Researcher: The target is UPF0457 protein BALH_2270 from Bacillus thuringiensis: MLGIHVKKTKEELIISWQLAKITIPLRDVIEVTEDATYAGVEDTSAIRIGTAYGTTDRILIKTVKQNYVLFTTNKVSILNAINA

The starting nanobody, numbered sequentially along its chain, is: EVQLVESGGGLVQPGGSLTLSCAASGFTFSIYHMAWYRQAPGKKRELVAYIYSDGGEIYMKSVKGRFTISRDNAKNSVYLQMNSLRAEDTAVYYCAARLEDRLFPYWGQGTLVTVSS

Co-folded model of the target and the binder:
């Protein structure tokens, strides 16, 4: 799978990109937002997943320990999986 | 229908205090995580304080020690006690409710807090 894949189980949010897999307990997730600026860059400590080049969609996932920014071309598919 | 109704906003001088309240209906309040967010003019909405259904609390750094979130499950209400207010606390404050397996919250309409001399 070349793009970002997101799966939500009963207790976890699972983010896969290339060979990397990140598992986040749902309890640790504080906020999921769409970042309409180019940035998510205001949180320079956030872990970046995906490639900013050639993508226009940004999804910010804030957690108690670590924030993540997903760089994607298909935010609708990812947000549908998160909201399932 | 889910409803979140904020109240308690107003004009206050720097150093002053306000208590915000949020009355919730249309869901089983005791199993929801609750939060206060704020949005200042020209800025994005940001988390201020978060309280888990079991009572665990999280605060943004700039308000820690000054603001206290609390919940009263018997009254289906969440509160934000704001002390030592500063001009940078001026914003519309929003109540939010989130079930643990639903990552997009319900939002209230907001209540305005203005901190000004």
């Amino acid at each position: 799978m070349l793009g970002i894949h997101v799966k939500k189980t009963k207790e976890e949010l699972i983010i896969s990109w290339q060979l990397a897999k990140i598992t986040i307990p749902l309890r640790d997730v504080i906020e999921v937002t769409e970042d309409a600026t180019y940035a998510g860059v205001e949180d320079t400590s956030a872990i970046r997943i995906g490639t900013a080049y050639g993508t226009t969609d940004r999804i910010l996932i804030k957690t108690v320990k670590q924030n993540y920014v997903l760089f994607t071309t298909n935010k609708v598919s990812i947000l549908n999986a998160i909201n399932a | 229908e889910v409803q979140l109704v904020e109240s308690g906003g107003g004009l206050v001088q720097p150093g002053g205090s306000l208590t915000l309240s949020c009355a919730a209906s249309g869901f089983t309040f005791s199993i929801y995580h609750m939060a206060w967010y704020r949005q200042a003019p020209g800025k994005k909405r940001e988390l201020v304080a978060y309280i888990y259904s079991d009572g665990g609390e999280i605060y943004m750094k700039s308000v820690k020690g000054r603001f206290t979130i609390s919940r009263d499950n018997a009254k289906n209400s969440v509160y934000l006690q704001m002390n030592s207010l500063r001009a940078e606390d001026t914003a519309v404050y929003y109540c939010a409710a989130r079930l643990e397996d639903r990552l997009f919250p319900y939002w209230g309409q907001g209540t305005l807090v203005t901190v000004s001399s």

Modeller: Every structure and outcome here is computed, and none is confirmed by experiment.

Researcher: The first mutant changes Y to I at position 52 in CDR2 and E to G at position 100 in CDR3. Y52 rests on target R27 and hydrogen-bonds to its backbone, while E100 lies against target L26 and R27. Does this affect binding at all?

Modeller: Yes, it is predicted to weaken it greatly, so the starting design remains the incumbent, our best so far. No reliable pose emerges. Losing an aromatic ring and loosening CDR3 with glycine could each undermine the hold around target R27.

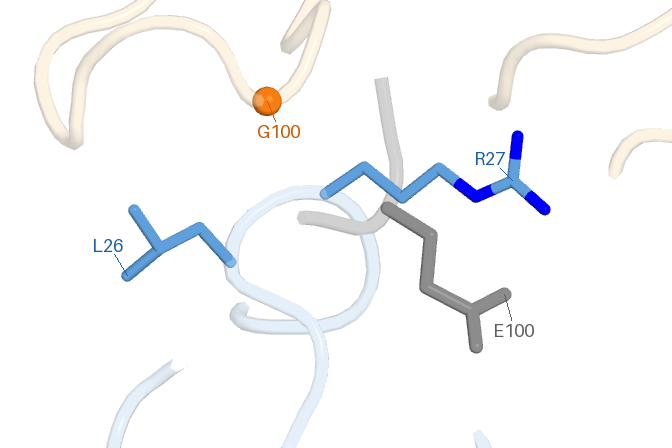
E to G at position 100 near target L26 and R27, with the old binder overlaid on the new pose, the old side chain gray, the new residue orange and the target blue. Only one of the repeated predictions is pictured each time, with dashes for its possible hydrogen bonds; only those that persist from model to model count as bonds in the text.

Researcher: In CDR3, take R to K at position 102 and F to L at position 104. R102 has no stable partner, and F104 sits against target V32, L79, I82 and N83. How does this stack up against the incumbent?

Modeller: Ahead of it in predicted binding, and both mutations carry forward. K102 grazes target A84, L104 keeps only target N83, and the binder loses some contacts with target L26 and I30. These sparser contacts don't explain the gain.

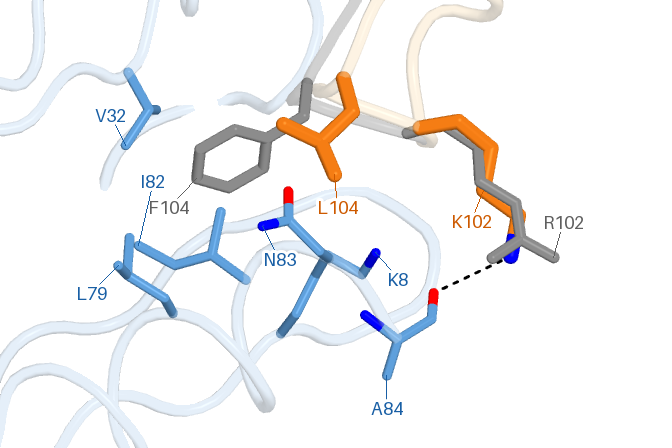
R to K at position 102 and F to L at position 104, with target V32, L79, I82, N83 and A84.

Researcher: Next come K to L at position 102 and L to Y at position 103. K102 only brushes target A84, whereas L103 nestles against target V29 and I82. Does the pair raise binding?

Modeller: It doesn't; it lowers predicted binding sharply, and the incumbent stays. The mutant cannot be placed with confidence. Tyrosine may be too bulky and polar for leucine's hydrophobic patch, though losing the lysine could also matter.

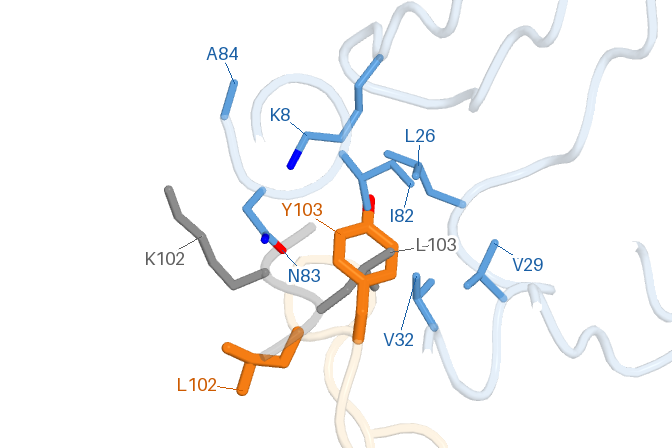
K to L at position 102 and L to Y at position 103, with target L26, V29, V32, I82 and A84.

Researcher: What is expected from G to D at position 56 in CDR2 with D to R at position 101 in CDR3? G56 has no lasting contact, and D101's backbone hydrogen-bonds to target K8.

Modeller: Binding is likely comparable to the incumbent's in the prediction, so neither is kept. D56 forms a salt bridge with target R27. R101 keeps the backbone bond and adds hydrogen bonds to the backbone of target T9 and K10, but brings its positive charge near target K8. Gains and costs may cancel.

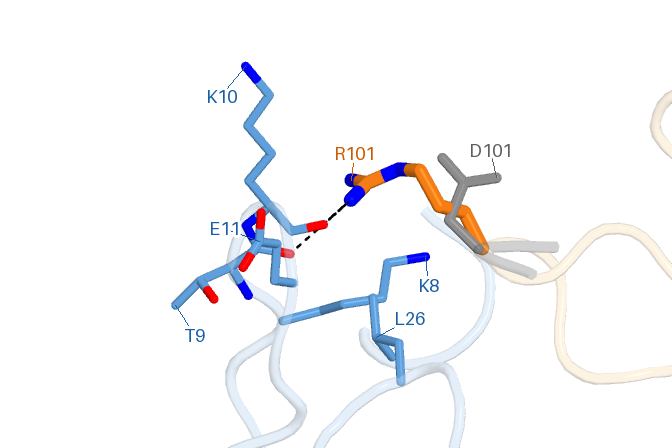
D to R at position 101, with target K8, T9, K10 and E11.

Researcher: Good or bad for binding: L back to F at position 104, where leucine touches target N83?

Modeller: Neither, as modelled, so L104 stays. Phenylalanine regains target V32, L79 and I82 without a clear benefit. Since this mutant differs from the start only by K102, the lysine probably accounts for the earlier gain.

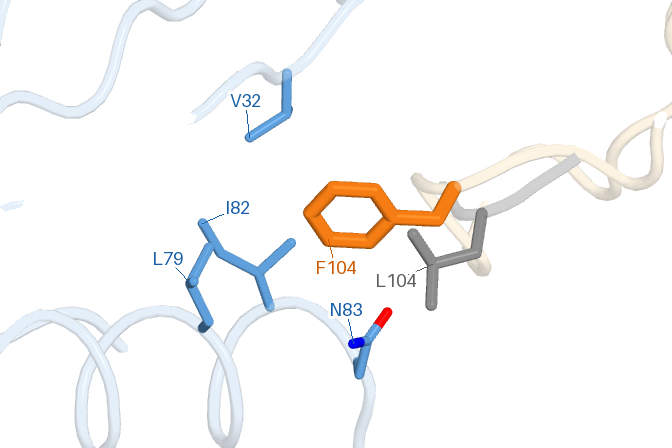
L to F at position 104, with target V32, L79, I82 and N83.

Researcher: How would you rate D to R at position 101 alone for affinity? The aspartate has that backbone bond to target K8.

Modeller: Positive, the prediction says, and R101 joins the incumbent. It keeps that bond and again reaches the backbone of target T9 and K10, while binder K102 and L103 gain hydrogen bonds with target N83. Arginine's long reach and hydrogen-bond donors seem to outweigh repulsion from target K8. By comparison, D56 apparently offset this benefit in the paired mutant.

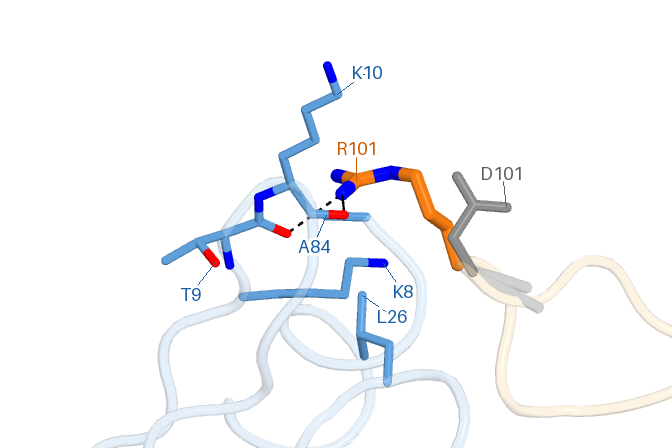
D to R at position 101, with target K8, T9, K10 and A84.

Researcher: In CDR2, Y50 leans on target I30. Does Y to F at position 50 do anything to binding?

Modeller: Yes, it strengthens predicted binding slightly, and F50 is kept. The ring still meets target I30, binder I58 returns to that residue, and framework Y37 gains a hydrogen bond to target E31. Dropping the hydroxyl may help the ring settle beside the nonpolar isoleucine.

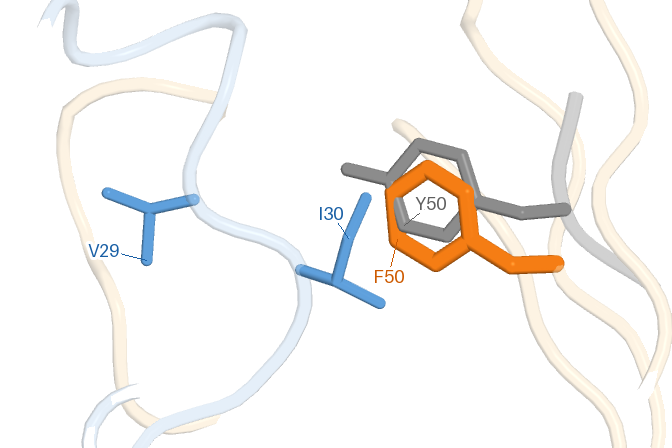
Y to F at position 50, with target V29 and I30.

Researcher: Now take H to F at position 33 in CDR1 with L to F at position 104. H33 has no regular contact, while L104 touches target N83 and bonds to it through its own backbone. How does this compare with the incumbent?

Modeller: Roughly level in computed binding, so neither carries forward. F33 meets target R27, and F104 covers target V32, I82 and N83. However, binder F50 leaves target I30 and binder Y37 loses its hydrogen bond, suggesting that contact is merely redistributed.

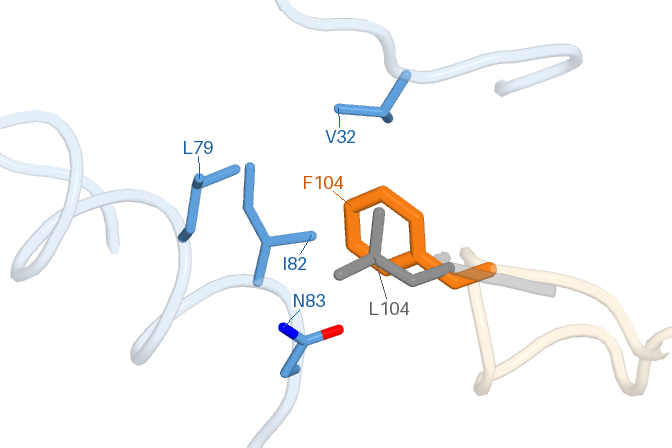
L to F at position 104, with target V32, L79, I82 and N83.

Researcher: Does binding rise with F to Y at position 50 and L to T at position 99? F50 contacts target I30, and L99 in CDR3 has no consistent target partner.

Modeller: It doesn't; predicted binding falls, and the incumbent holds. Y50 still touches target I30 and T99 finds no partner, but binder Y37 loses its hydrogen bond and binder L103 leaves target V32. Restoring the hydroxyl probably costs a little, and threonine may alter the shape of CDR3.

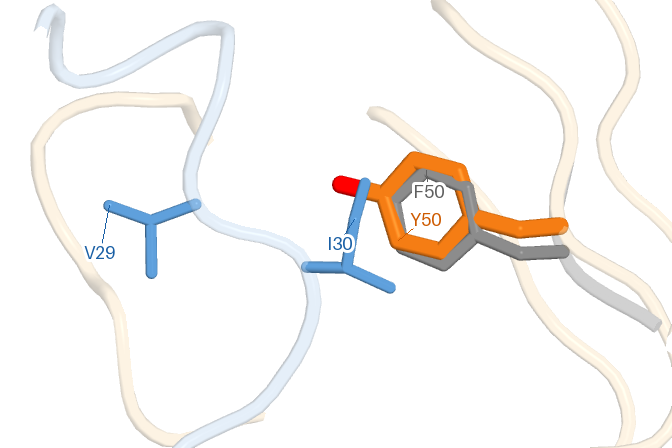
F to Y at position 50, with target V29 and I30.

Researcher: What outcome is expected for H to Y at position 33 with G to D at position 56? Neither old residue has a steady hold on the target.

Modeller: Likely improved binding, by the prediction, and both enter the incumbent. Y33 skims target R27, D56 forms a salt bridge with it, and binder E100 gains a hydrogen bond to its backbone. An acid suits that arginine, but D56 made the same bridge earlier without helping, so the credit belongs to the pair.

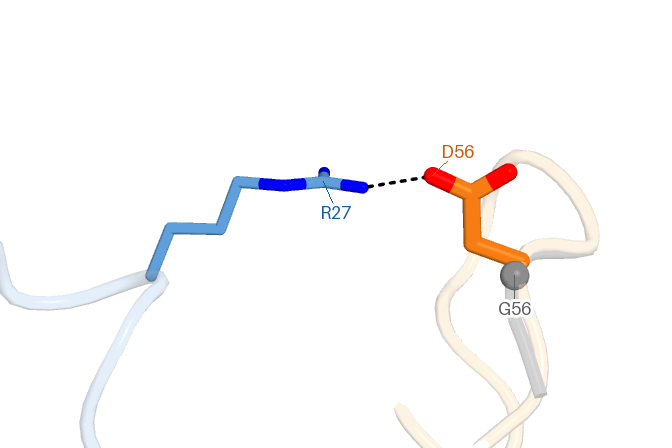
G to D at position 56, with target R27.

Researcher: In CDR2, D54 also bridges to target R27, and I58 rests on target I30. Is D to G at position 54 with I to L at position 58 good or bad for binding?

Modeller: Neither good nor bad in the prediction, so the incumbent stands. Leucine preserves the contact with target I30, while glycine gives up the bridge. Binder D56 may supply enough negative charge to cover the loss.

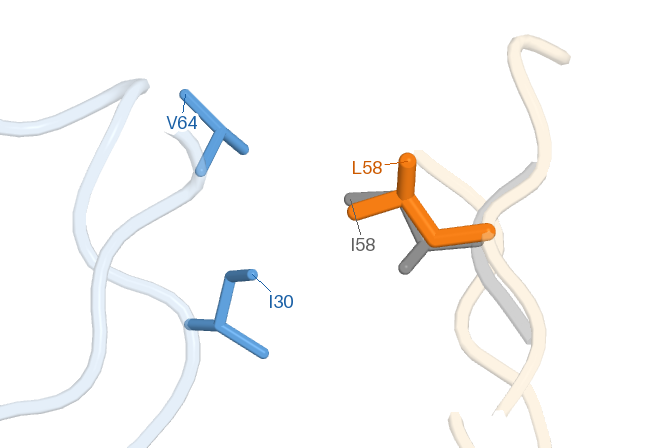
I to L at position 58, with target I30 and V64.

Researcher: Rate Y to N at position 33 with F to M at position 50 for affinity. Y33 lightly touches target R27, and F50 lies on target I30.

Modeller: Strongly negative, as computed, and both are dropped. Neither new residue holds a target contact. Binder Y37 also loses target E31 and binder I58 loses target I30, although new framework contacts appear. One or both rings may help seat this face of the nanobody.

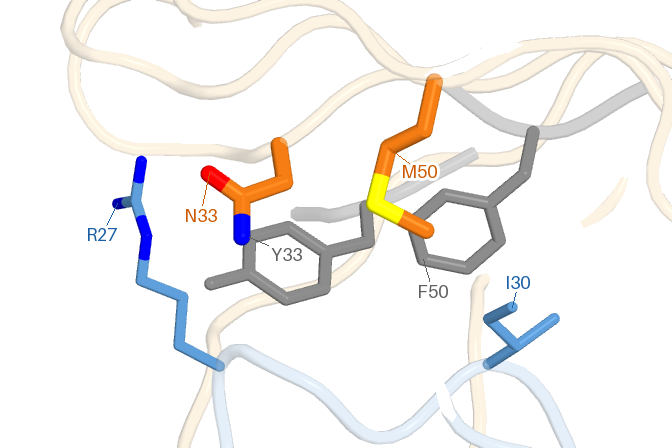
Y to N at position 33 and F to M at position 50, with target R27 and I30.

Researcher: Does E to F at position 100 change binding? E100 lies along target L26 and R27 and hydrogen-bonds to the latter's backbone.

Modeller: Yes, it weakens modelled binding, so E100 stays. F100 retains only target L26. Its ring offers neither glutamate's hydrogen bonding nor a charge to complement target R27, which plausibly explains the loss.

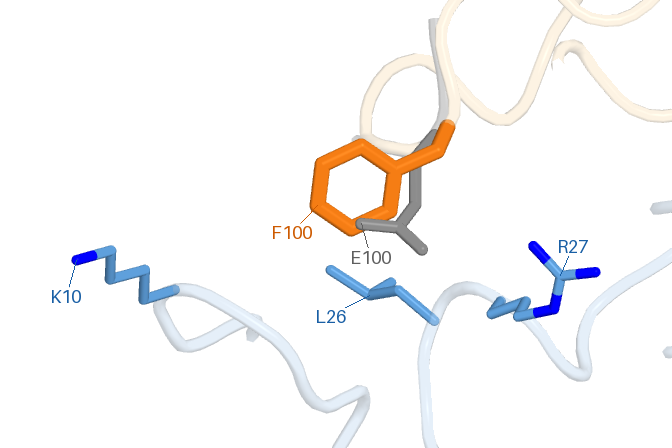
E to F at position 100, with target K10, L26 and R27.

Researcher: Where does D to Q at position 54 with K to I at position 102 stand against the incumbent? D54 has its salt bridge to target R27, while K102 touches target N83 and hydrogen-bonds to its backbone.

Modeller: Behind it in predicted binding, so neither is adopted. Q54 hydrogen-bonds to target R27, I102 just brushes target A84, and binder L103 loses target L26, V32 and N83. Because losing D54 was tolerated in another pair, I suspect the isoleucine, but this mutant doesn't separate them.

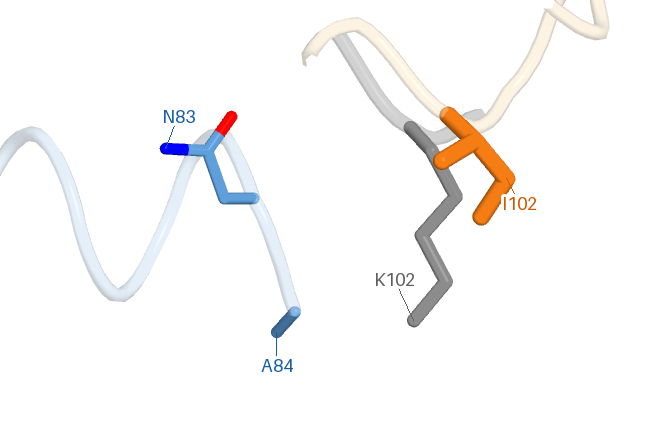
K to I at position 102, with target N83 and A84.

Researcher: Which design is best overall?

Modeller: The incumbent carrying Y33, F50, D56, R101, K102 and L104. It is predicted to bind far better than the start, with moderate confidence in its interface. Its sequence is: EVQLVESGGGLVQPGGSLTLSCAASGFTFSIYYMAWYRQAPGKKRELVAFIYSDGDEIYMKSVKGRFTISRDNAKNSVYLQMNSLRAEDTAVYYCAARLERKLLPYWGQGTLVTVSS

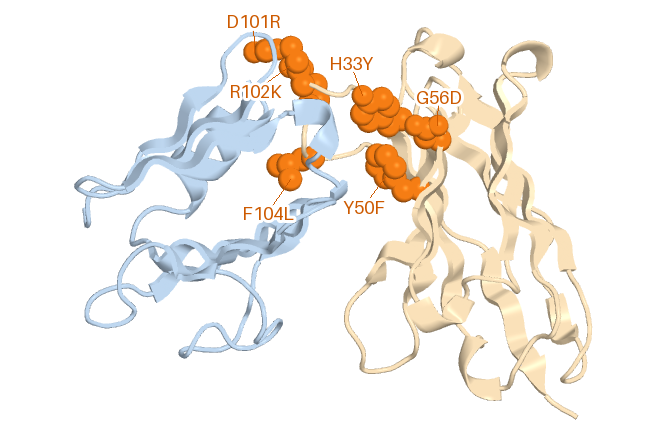
The final complex, with the target pale blue, the binder pale orange and side chains that differ from the start as orange spheres.

Researcher: What does this target want from a binder?

Modeller: The predictions favor aromatic and acidic side chains around target R27, here binder Y33, Y52, D54, D56 and E100, though D54 appears dispensable in one pairing. Target I30 suits nonpolar partners, with phenylalanine at binder position 50 and isoleucine or leucine at 58. Framework Y37 and K44 meet target E31 and E42, but remain unvaried.

In CDR3, they favor arginine at 101 reaching the backbone of target T9 and K10, lysine at 102 beside target N83, and leucine at 103 among target L13, L26, V29, V32 and I82. Binder position 104 accepts leucine or phenylalanine.

They argue against phenylalanine at binder position 100, and most strongly against the binder pairs I52 with G100, L102 with Y103, and N33 with M50. Extra contacts or a new salt bridge do not by themselves ensure better predicted binding.